Biochemist: The target is a bacterial cytotoxic translational repressor from a toxin-antitoxin system: MQYKLKFTDEAKEVLEILKINDEKKHKKVMKTLGFMEKNLRHASLKTHEYDSLKGPNKEKVFEAYVENNTPAAYRIFWYYGPDQYELTILTITPHP

The starting binder is a nanobody, numbered sequentially along its chain: QVQLQESGGGLVQAGGSLRLTCALSERSSILLALGWFRQPPGKEREFVASLRVLRGTTHYTDSVKGRFTISRDNAENTLYLQMNSLKTEDTAVYYCAASHHRYLYGPSDADYWGQGTQVTVSS

Folding the sequences together gives this model.
Amino acid sequence: MQYKLKFTDEAKEVLEILKINDEKKHKKVMKTLGFMEKNLRHASLKTHEYDSLKGPNKEKVFEAYVENNTPAAYRIFWYYGPDQYELTILTITPHP
Amino acid sequence: QVQLQESGGGLVQAGGSLRLTCALSERSSILLALGWFRQPPGKEREFVASLRVLRGTTHYTDSVKGRFTISRDNAENTLYLQMNSLKTEDTAVYYCAASHHRYLYGPSDADYWGQGTQVTVSS
């Protein structure tokens, strides 16, 4: 199943800052977003629900990992919607 | 981890000026907002000023507009608060703050805090 990715303004700003400040990390984040778009069940994502956040209409929020093997790994926080076959990227951060 | 260190506090007469400095330990962080908060004696920590990292947009609490200026030096990874026309009501411990989020308007918005620097304005 393929999804169209939507980005909040915050997520867009994170991507812009990463491109300016850390291009290697930016590329890793973009690769992970590509996996989410084409294969949300890709094992490297380690997708799971994140109960501490909700979307703007109380949507369940999920997190996916950008990097493995570090406690400070970047994570992508997202929810399904607003439309069918869409994912909304809430933010991208090394710390919840 | 992001570490924040304030300096520049002290004792100043009303009408005077001070410039607070906040050194940030990391440049490649995904911080979206930087700011200053203060804790007056016997009161809770309150918002003073914020700056959005990407666009440079600033916001101020009403009581400091026109007197305080938040700014930063990207080359030295340093945040400033220029405080002019100081009043006794500005007496507080001042805290530098940083956030992974776009808006930094309340203490719960901050992800990182400095240790604080005392500003005392005498009449």

Where do they meet?

Structural biologist: Mostly along a target helix bearing acidic E10, E13 and E16 and hydrophobic V14, I17 and L18, with loop residues Y74 and P94–P96 nearby. All structures and binding effects here are computed, and no nanobody has been made or assayed.

Biochemist: With that design as the baseline, what do H101Y and R102Y in the nanobody's CDR3 do?

Structural biologist: They are predicted to be strongly deleterious. H101 and the backbone of R102 both hydrogen-bond to target E10, whereas the mutant has no reliable placement. Losing positive charge beside this acid may contribute.

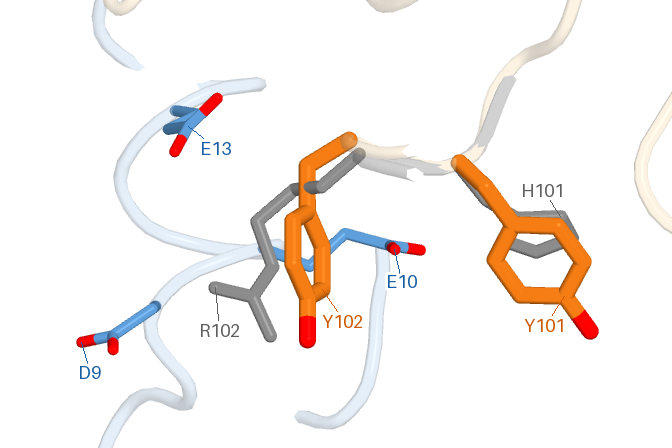
H101Y and R102Y overlaid on the baseline pose near target E10 and E13, with old side chains gray, new ones orange and target residues blue. These views use one predicted model apiece and draw its polar contacts as dashes; only those that persist from model to model count as bonds in the text.

Biochemist: What about I30K and L32E in CDR1?

Structural biologist: Predicted binding is much weaker, with no dependable pose. I30 nestles against target V14, L18 and Y74, while L32 covers V14 and I17 beside E10 and E13. Burying charges there is probably costly.

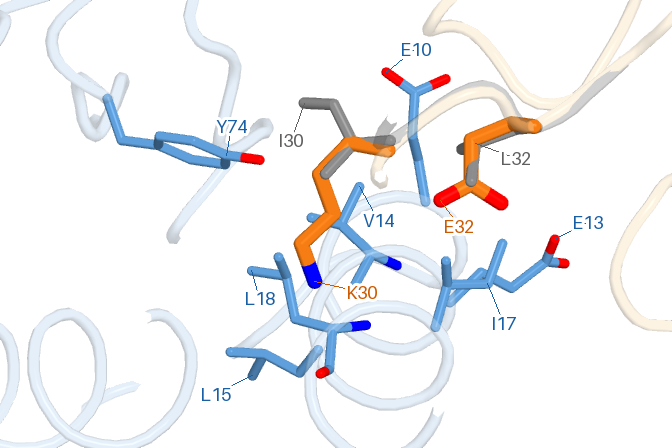
I30K and L32E on the baseline pose, near target V14, I17 and L18.

Biochemist: And R27N, L32K, V53W and H100L together?

Structural biologist: This mutant is also predicted to bind far more weakly, and its position is uncertain. The substitutions alter V53's contact with target I17, H100's with P94 and R27's glancing one with N21. Putting a charge at hydrophobic position 32 is one suspect.

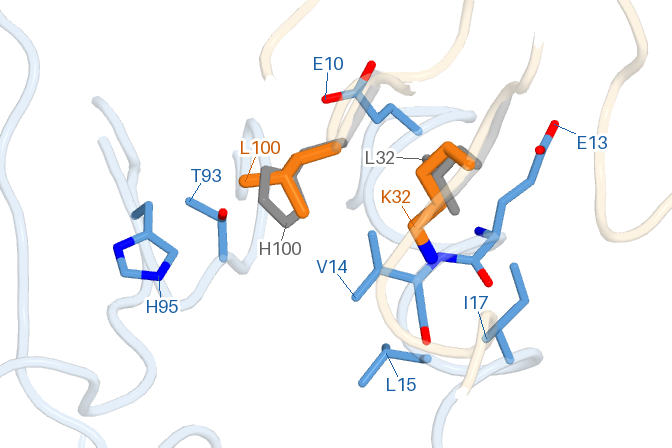
L32K and H100L on the baseline pose, near target V14, I17 and H95.

Biochemist: How does I30V with H101R fare?

Structural biologist: The pair is predicted to be neutral, so the baseline stays. V30 trades target T93 and P94 for I17 and a backbone hydrogen bond to Y74. R101 forms a salt bridge with E10, but nanobody V53 leaves I17. Gains and losses seem to cancel.

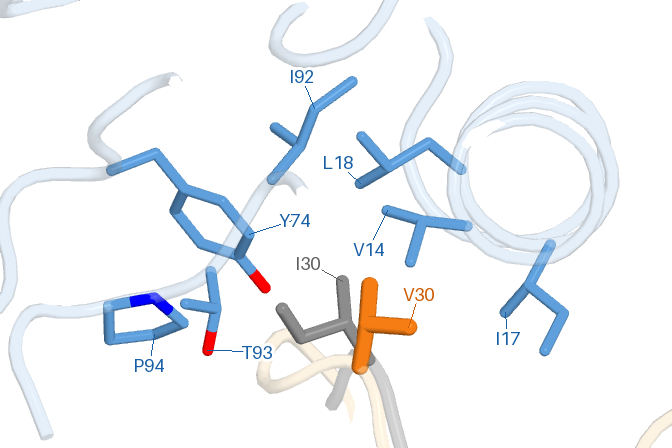
I30V among target V14, I17, L18 and Y74.

Biochemist: And I30V with S29T?

Structural biologist: Again the predicted effect is neutral. V30 lies against target V14, I17 and L18, while T29 only grazes Y74 and P94. Nanobody S28 gains a backbone hydrogen bond to Y74, but H100 loses P94.

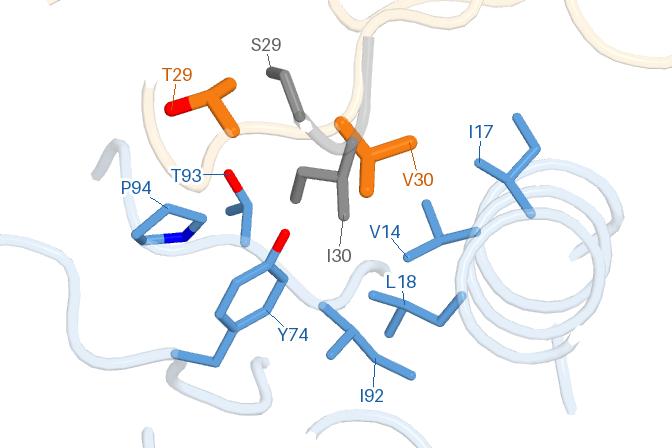
S29T and I30V near target V14, L18 and Y74.

Biochemist: What happens with I30M, R52K, L54I and Y112K?

Structural biologist: They are predicted to be highly deleterious, leaving no convincing pose. In CDR2, R52 pairs with target E13 and L54 rests on E13, E16 and I17; Y112 merely brushes H95. Lysine's shorter reach or altered packing at 30 and 54 could be responsible.

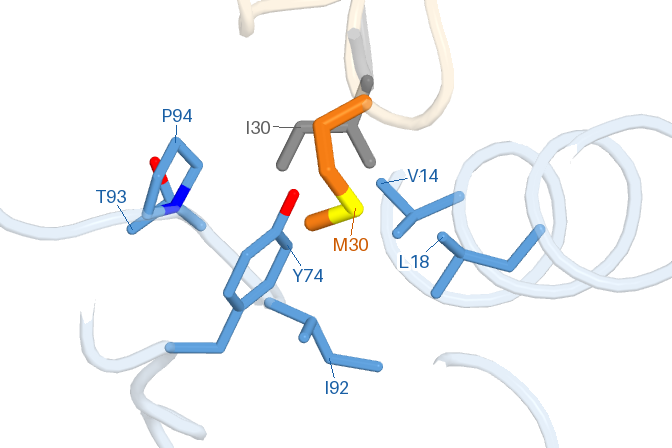
I30M near target V14, L18 and Y74.

Biochemist: What of S28T, S29N, L32A and L54F?

Structural biologist: Much weaker binding is predicted, without a settled orientation. The serines hardly engage the target, so I suspect alanine uncovering target V14 and I17, or phenylalanine fitting poorly against the helix.

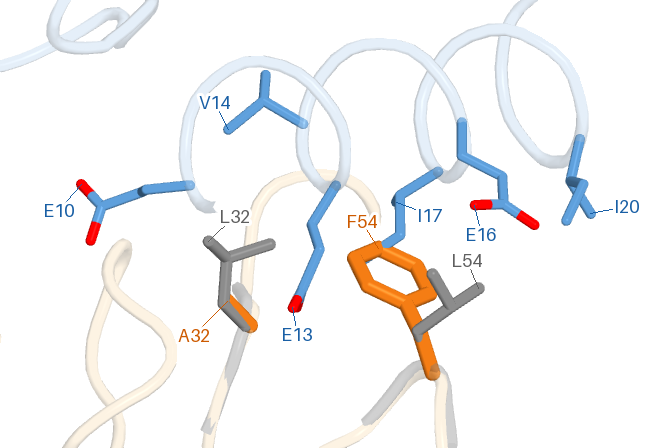
L32A and L54F on the baseline pose, near target V14, E16 and I17.

Biochemist: Suppose L54F comes with R102E?

Structural biologist: That is predicted to be severely deleterious, and no pose is trustworthy. R102 sits against target E10 and E13, which would probably repel a glutamate. L54F's own effect remains unresolved.

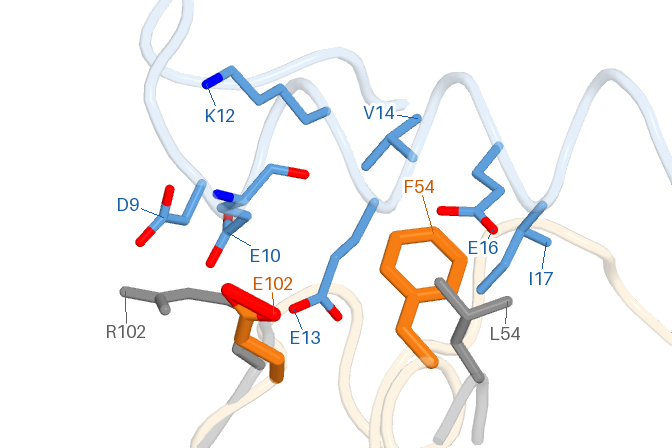
L54F and R102E on the baseline pose, near target E10, E13 and E16.

Biochemist: How about S28K, I30V, L54Y and H101R?

Structural biologist: This mutant is predicted to bind more tightly and becomes the baseline. K28 reaches target D22, V30's backbone hydrogen-bonds to Y74, Y54 keeps leucine's partners, and both R101 and R102 form salt bridges with E10. Some contacts go, including nanobody V53's with I17 and R55's with E16. Since I30V with H101R is neutral, S28K or L54Y probably contributes, perhaps only in combination.

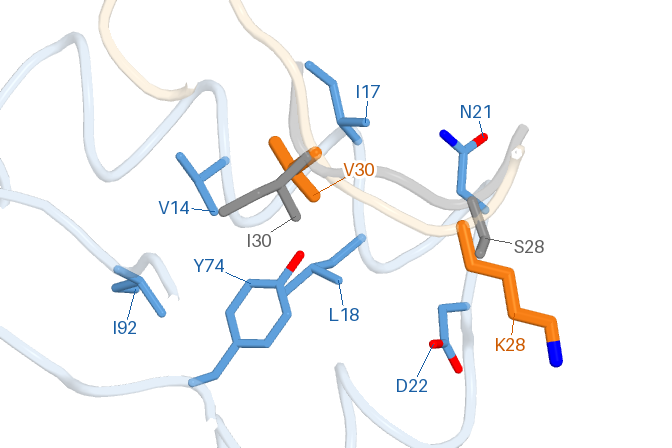
S28K and I30V near target L18, D22 and Y74.

Biochemist: From there, what do R27H, K28R, R52K and H100Q do?

Structural biologist: The prediction is strongly deleterious, with no clear placement. R27's backbone hydrogen bond to target N21, K28's contact with D22, R52's bridge to E13 and H100's packing against P94 and H95 are all at stake, so no single cause emerges.

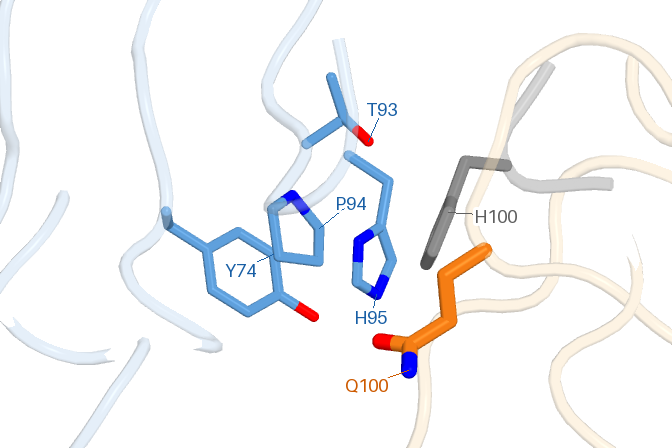
H100Q near target P94 and H95.

Biochemist: And L32H, R101N, R102H and Y112Q?

Structural biologist: They are predicted to weaken binding greatly, and the mutant cannot be placed reliably. Both arginines bridging to target E10 disappear, and a polar ring replaces the leucine over V14. Either change could hurt.

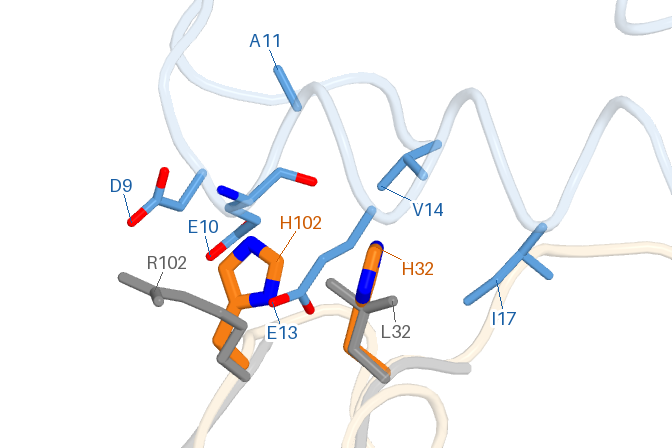
L32H and R102H on the baseline pose, near target E10 and V14.

Biochemist: What about R55N with D111N?

Structural biologist: These are predicted to be beneficial, and both enter the baseline. R55's salt bridge, by now with target E13, is lost, and N55 makes no lasting contact, but Y54 gains a hydrogen bond to E16. Position 111 still just skims H95. The new bond may help, as might removing an aspartate near an acidic site.

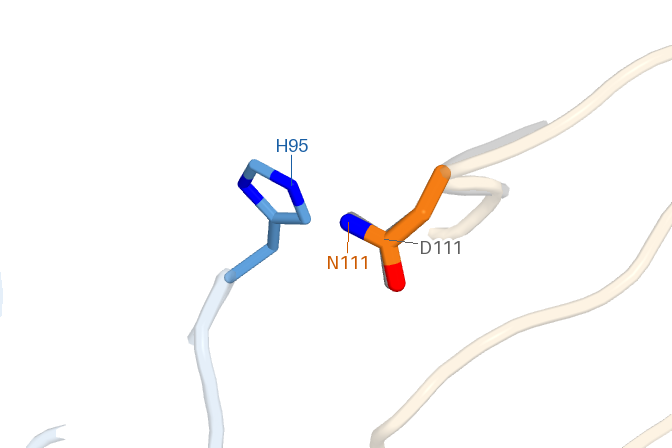
D111N beside target H95.

Biochemist: What if we revert with Y54L and R101H?

Structural biologist: The mutant is predicted to bind far more weakly. L54 touches only target E13, losing tyrosine's contacts with E16 and I17, and H101 offers E10 a hydrogen bond instead of a salt bridge. Nanobody R27 also releases N21, though R102 gains contact with D9. This suggests Y54, R101 or both matter in this background.

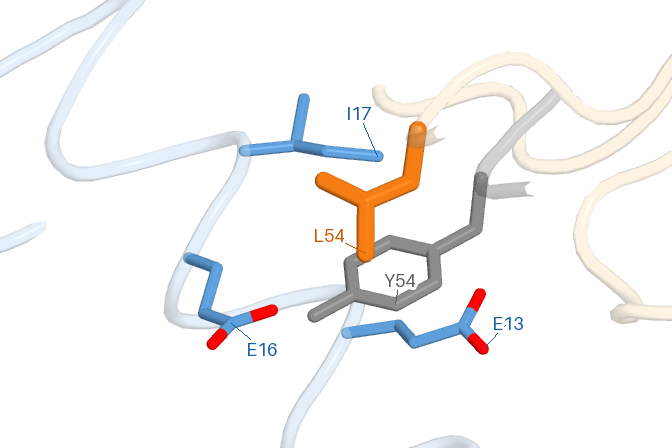
Y54L near target E13, E16 and I17.

Biochemist: How do K28M, L32V, R101K and R102K fare?

Structural biologist: They are predicted to be very deleterious, with no credible pose. Lysines preserve the charge facing target E10 but lack arginine's broad hydrogen-bonding group. However, methionine also removes the charge near D22, and valine may fall short of V14.

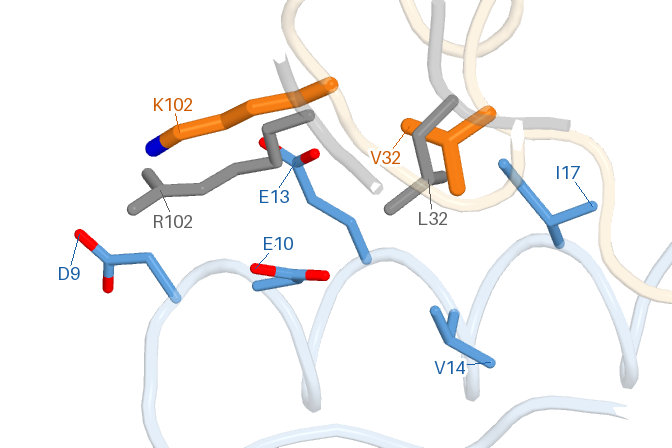
L32V and R102K near target E10 and V14.

Biochemist: And R27I, R52Y, R102V and Y112F?

Structural biologist: Predicted binding drops sharply, and the orientation is unresolved. Losing R52's salt bridge with target E13 and R102's with E10 seems likelier to matter than the changes beside N21 and H95.

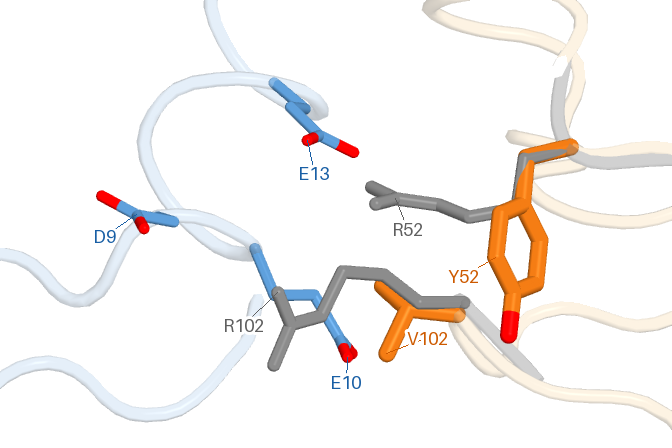
R52Y and R102V on the baseline pose, near target E10 and E13.

Biochemist: What about H100F with N111G?

Structural biologist: This pair is predicted to bind more weakly, so it is not kept. F100 retains target P94 and H95 but loses T93, and G111 gives up a faint contact with H95. Histidine may fit this partly polar patch better, though glycine could also loosen CDR3.

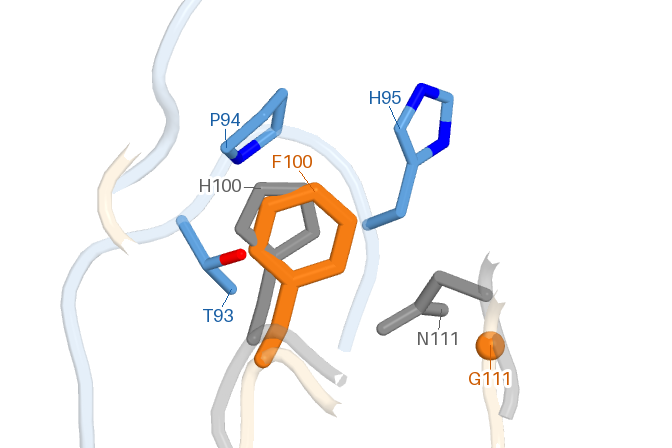
H100F and N111G near target T93, P94 and H95.

Biochemist: And S99R with G106R?

Structural biologist: They are predicted to be beneficial and join the baseline. Neither CDR3 position touches the target consistently, before or after, so contacts do not explain the gain. Long-range attraction to the acidic helix or a change in loop shape is possible.

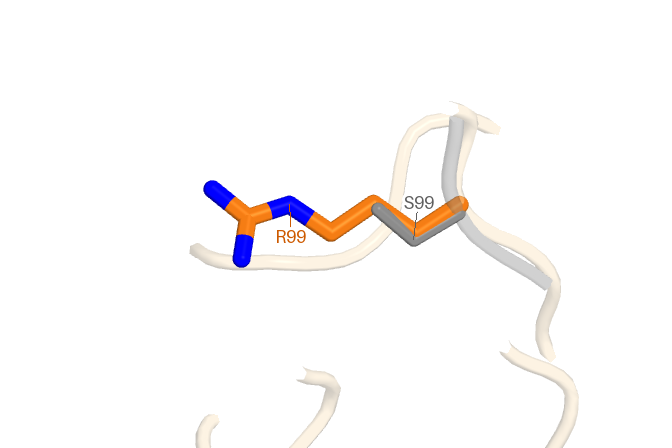
S99R, with no target residue close enough to be drawn.

Biochemist: Which design comes out best overall?

Structural biologist: That last mutant, carrying S28K, I30V, L54Y, R55N, S99R, H101R, G106R and D111N: QVQLQESGGGLVQAGGSLRLTCALSERKSVLLALGWFRQPPGKEREFVASLRVYNGTTHYTDSVKGRFTISRDNAENTLYLQMNSLKTEDTAVYYCAARHRRYLYRPSDANYWGQGTQVTVSS

It is predicted to bind much more tightly than the starting nanobody, although confidence in its interface is only moderate.

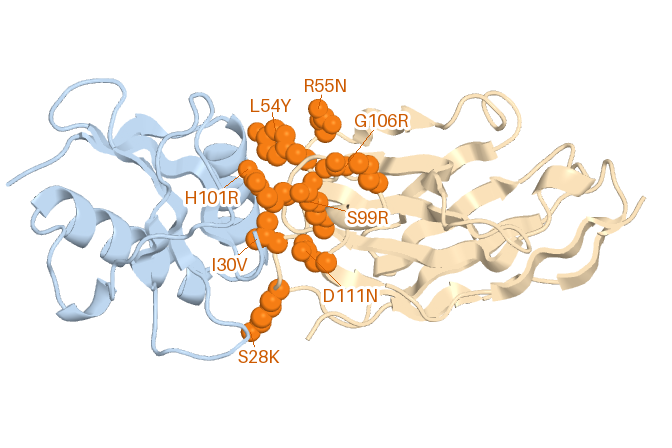
The final complex, target pale blue and nanobody pale orange, with side chains that differ from the start as orange spheres.

Biochemist: So what does this target want from a binder?

Structural biologist: The predictions favor arginines facing the helix's acids: R101 and R102 at target E10, and R52 at E13. They favor aliphatic side chains over its hydrophobic patch, with V30 or I30 against V14 and L18, and L32 on V14. Around that core, the best design has Y54 covering I17 and hydrogen-bonding to E16, K28 beside D22, R27's backbone at N21, and H100 against P94 and H95. Not every salt bridge is needed, as R55N suggests.

They disfavor charges at nanobody positions 30 and 32 and an acid at 102. Every mutant replacing L32, R52 or R102 is predicted to be strongly deleterious, even with a similar residue. Those substitutions always come with others, so individual blame is an inference, but these are the residues to preserve first.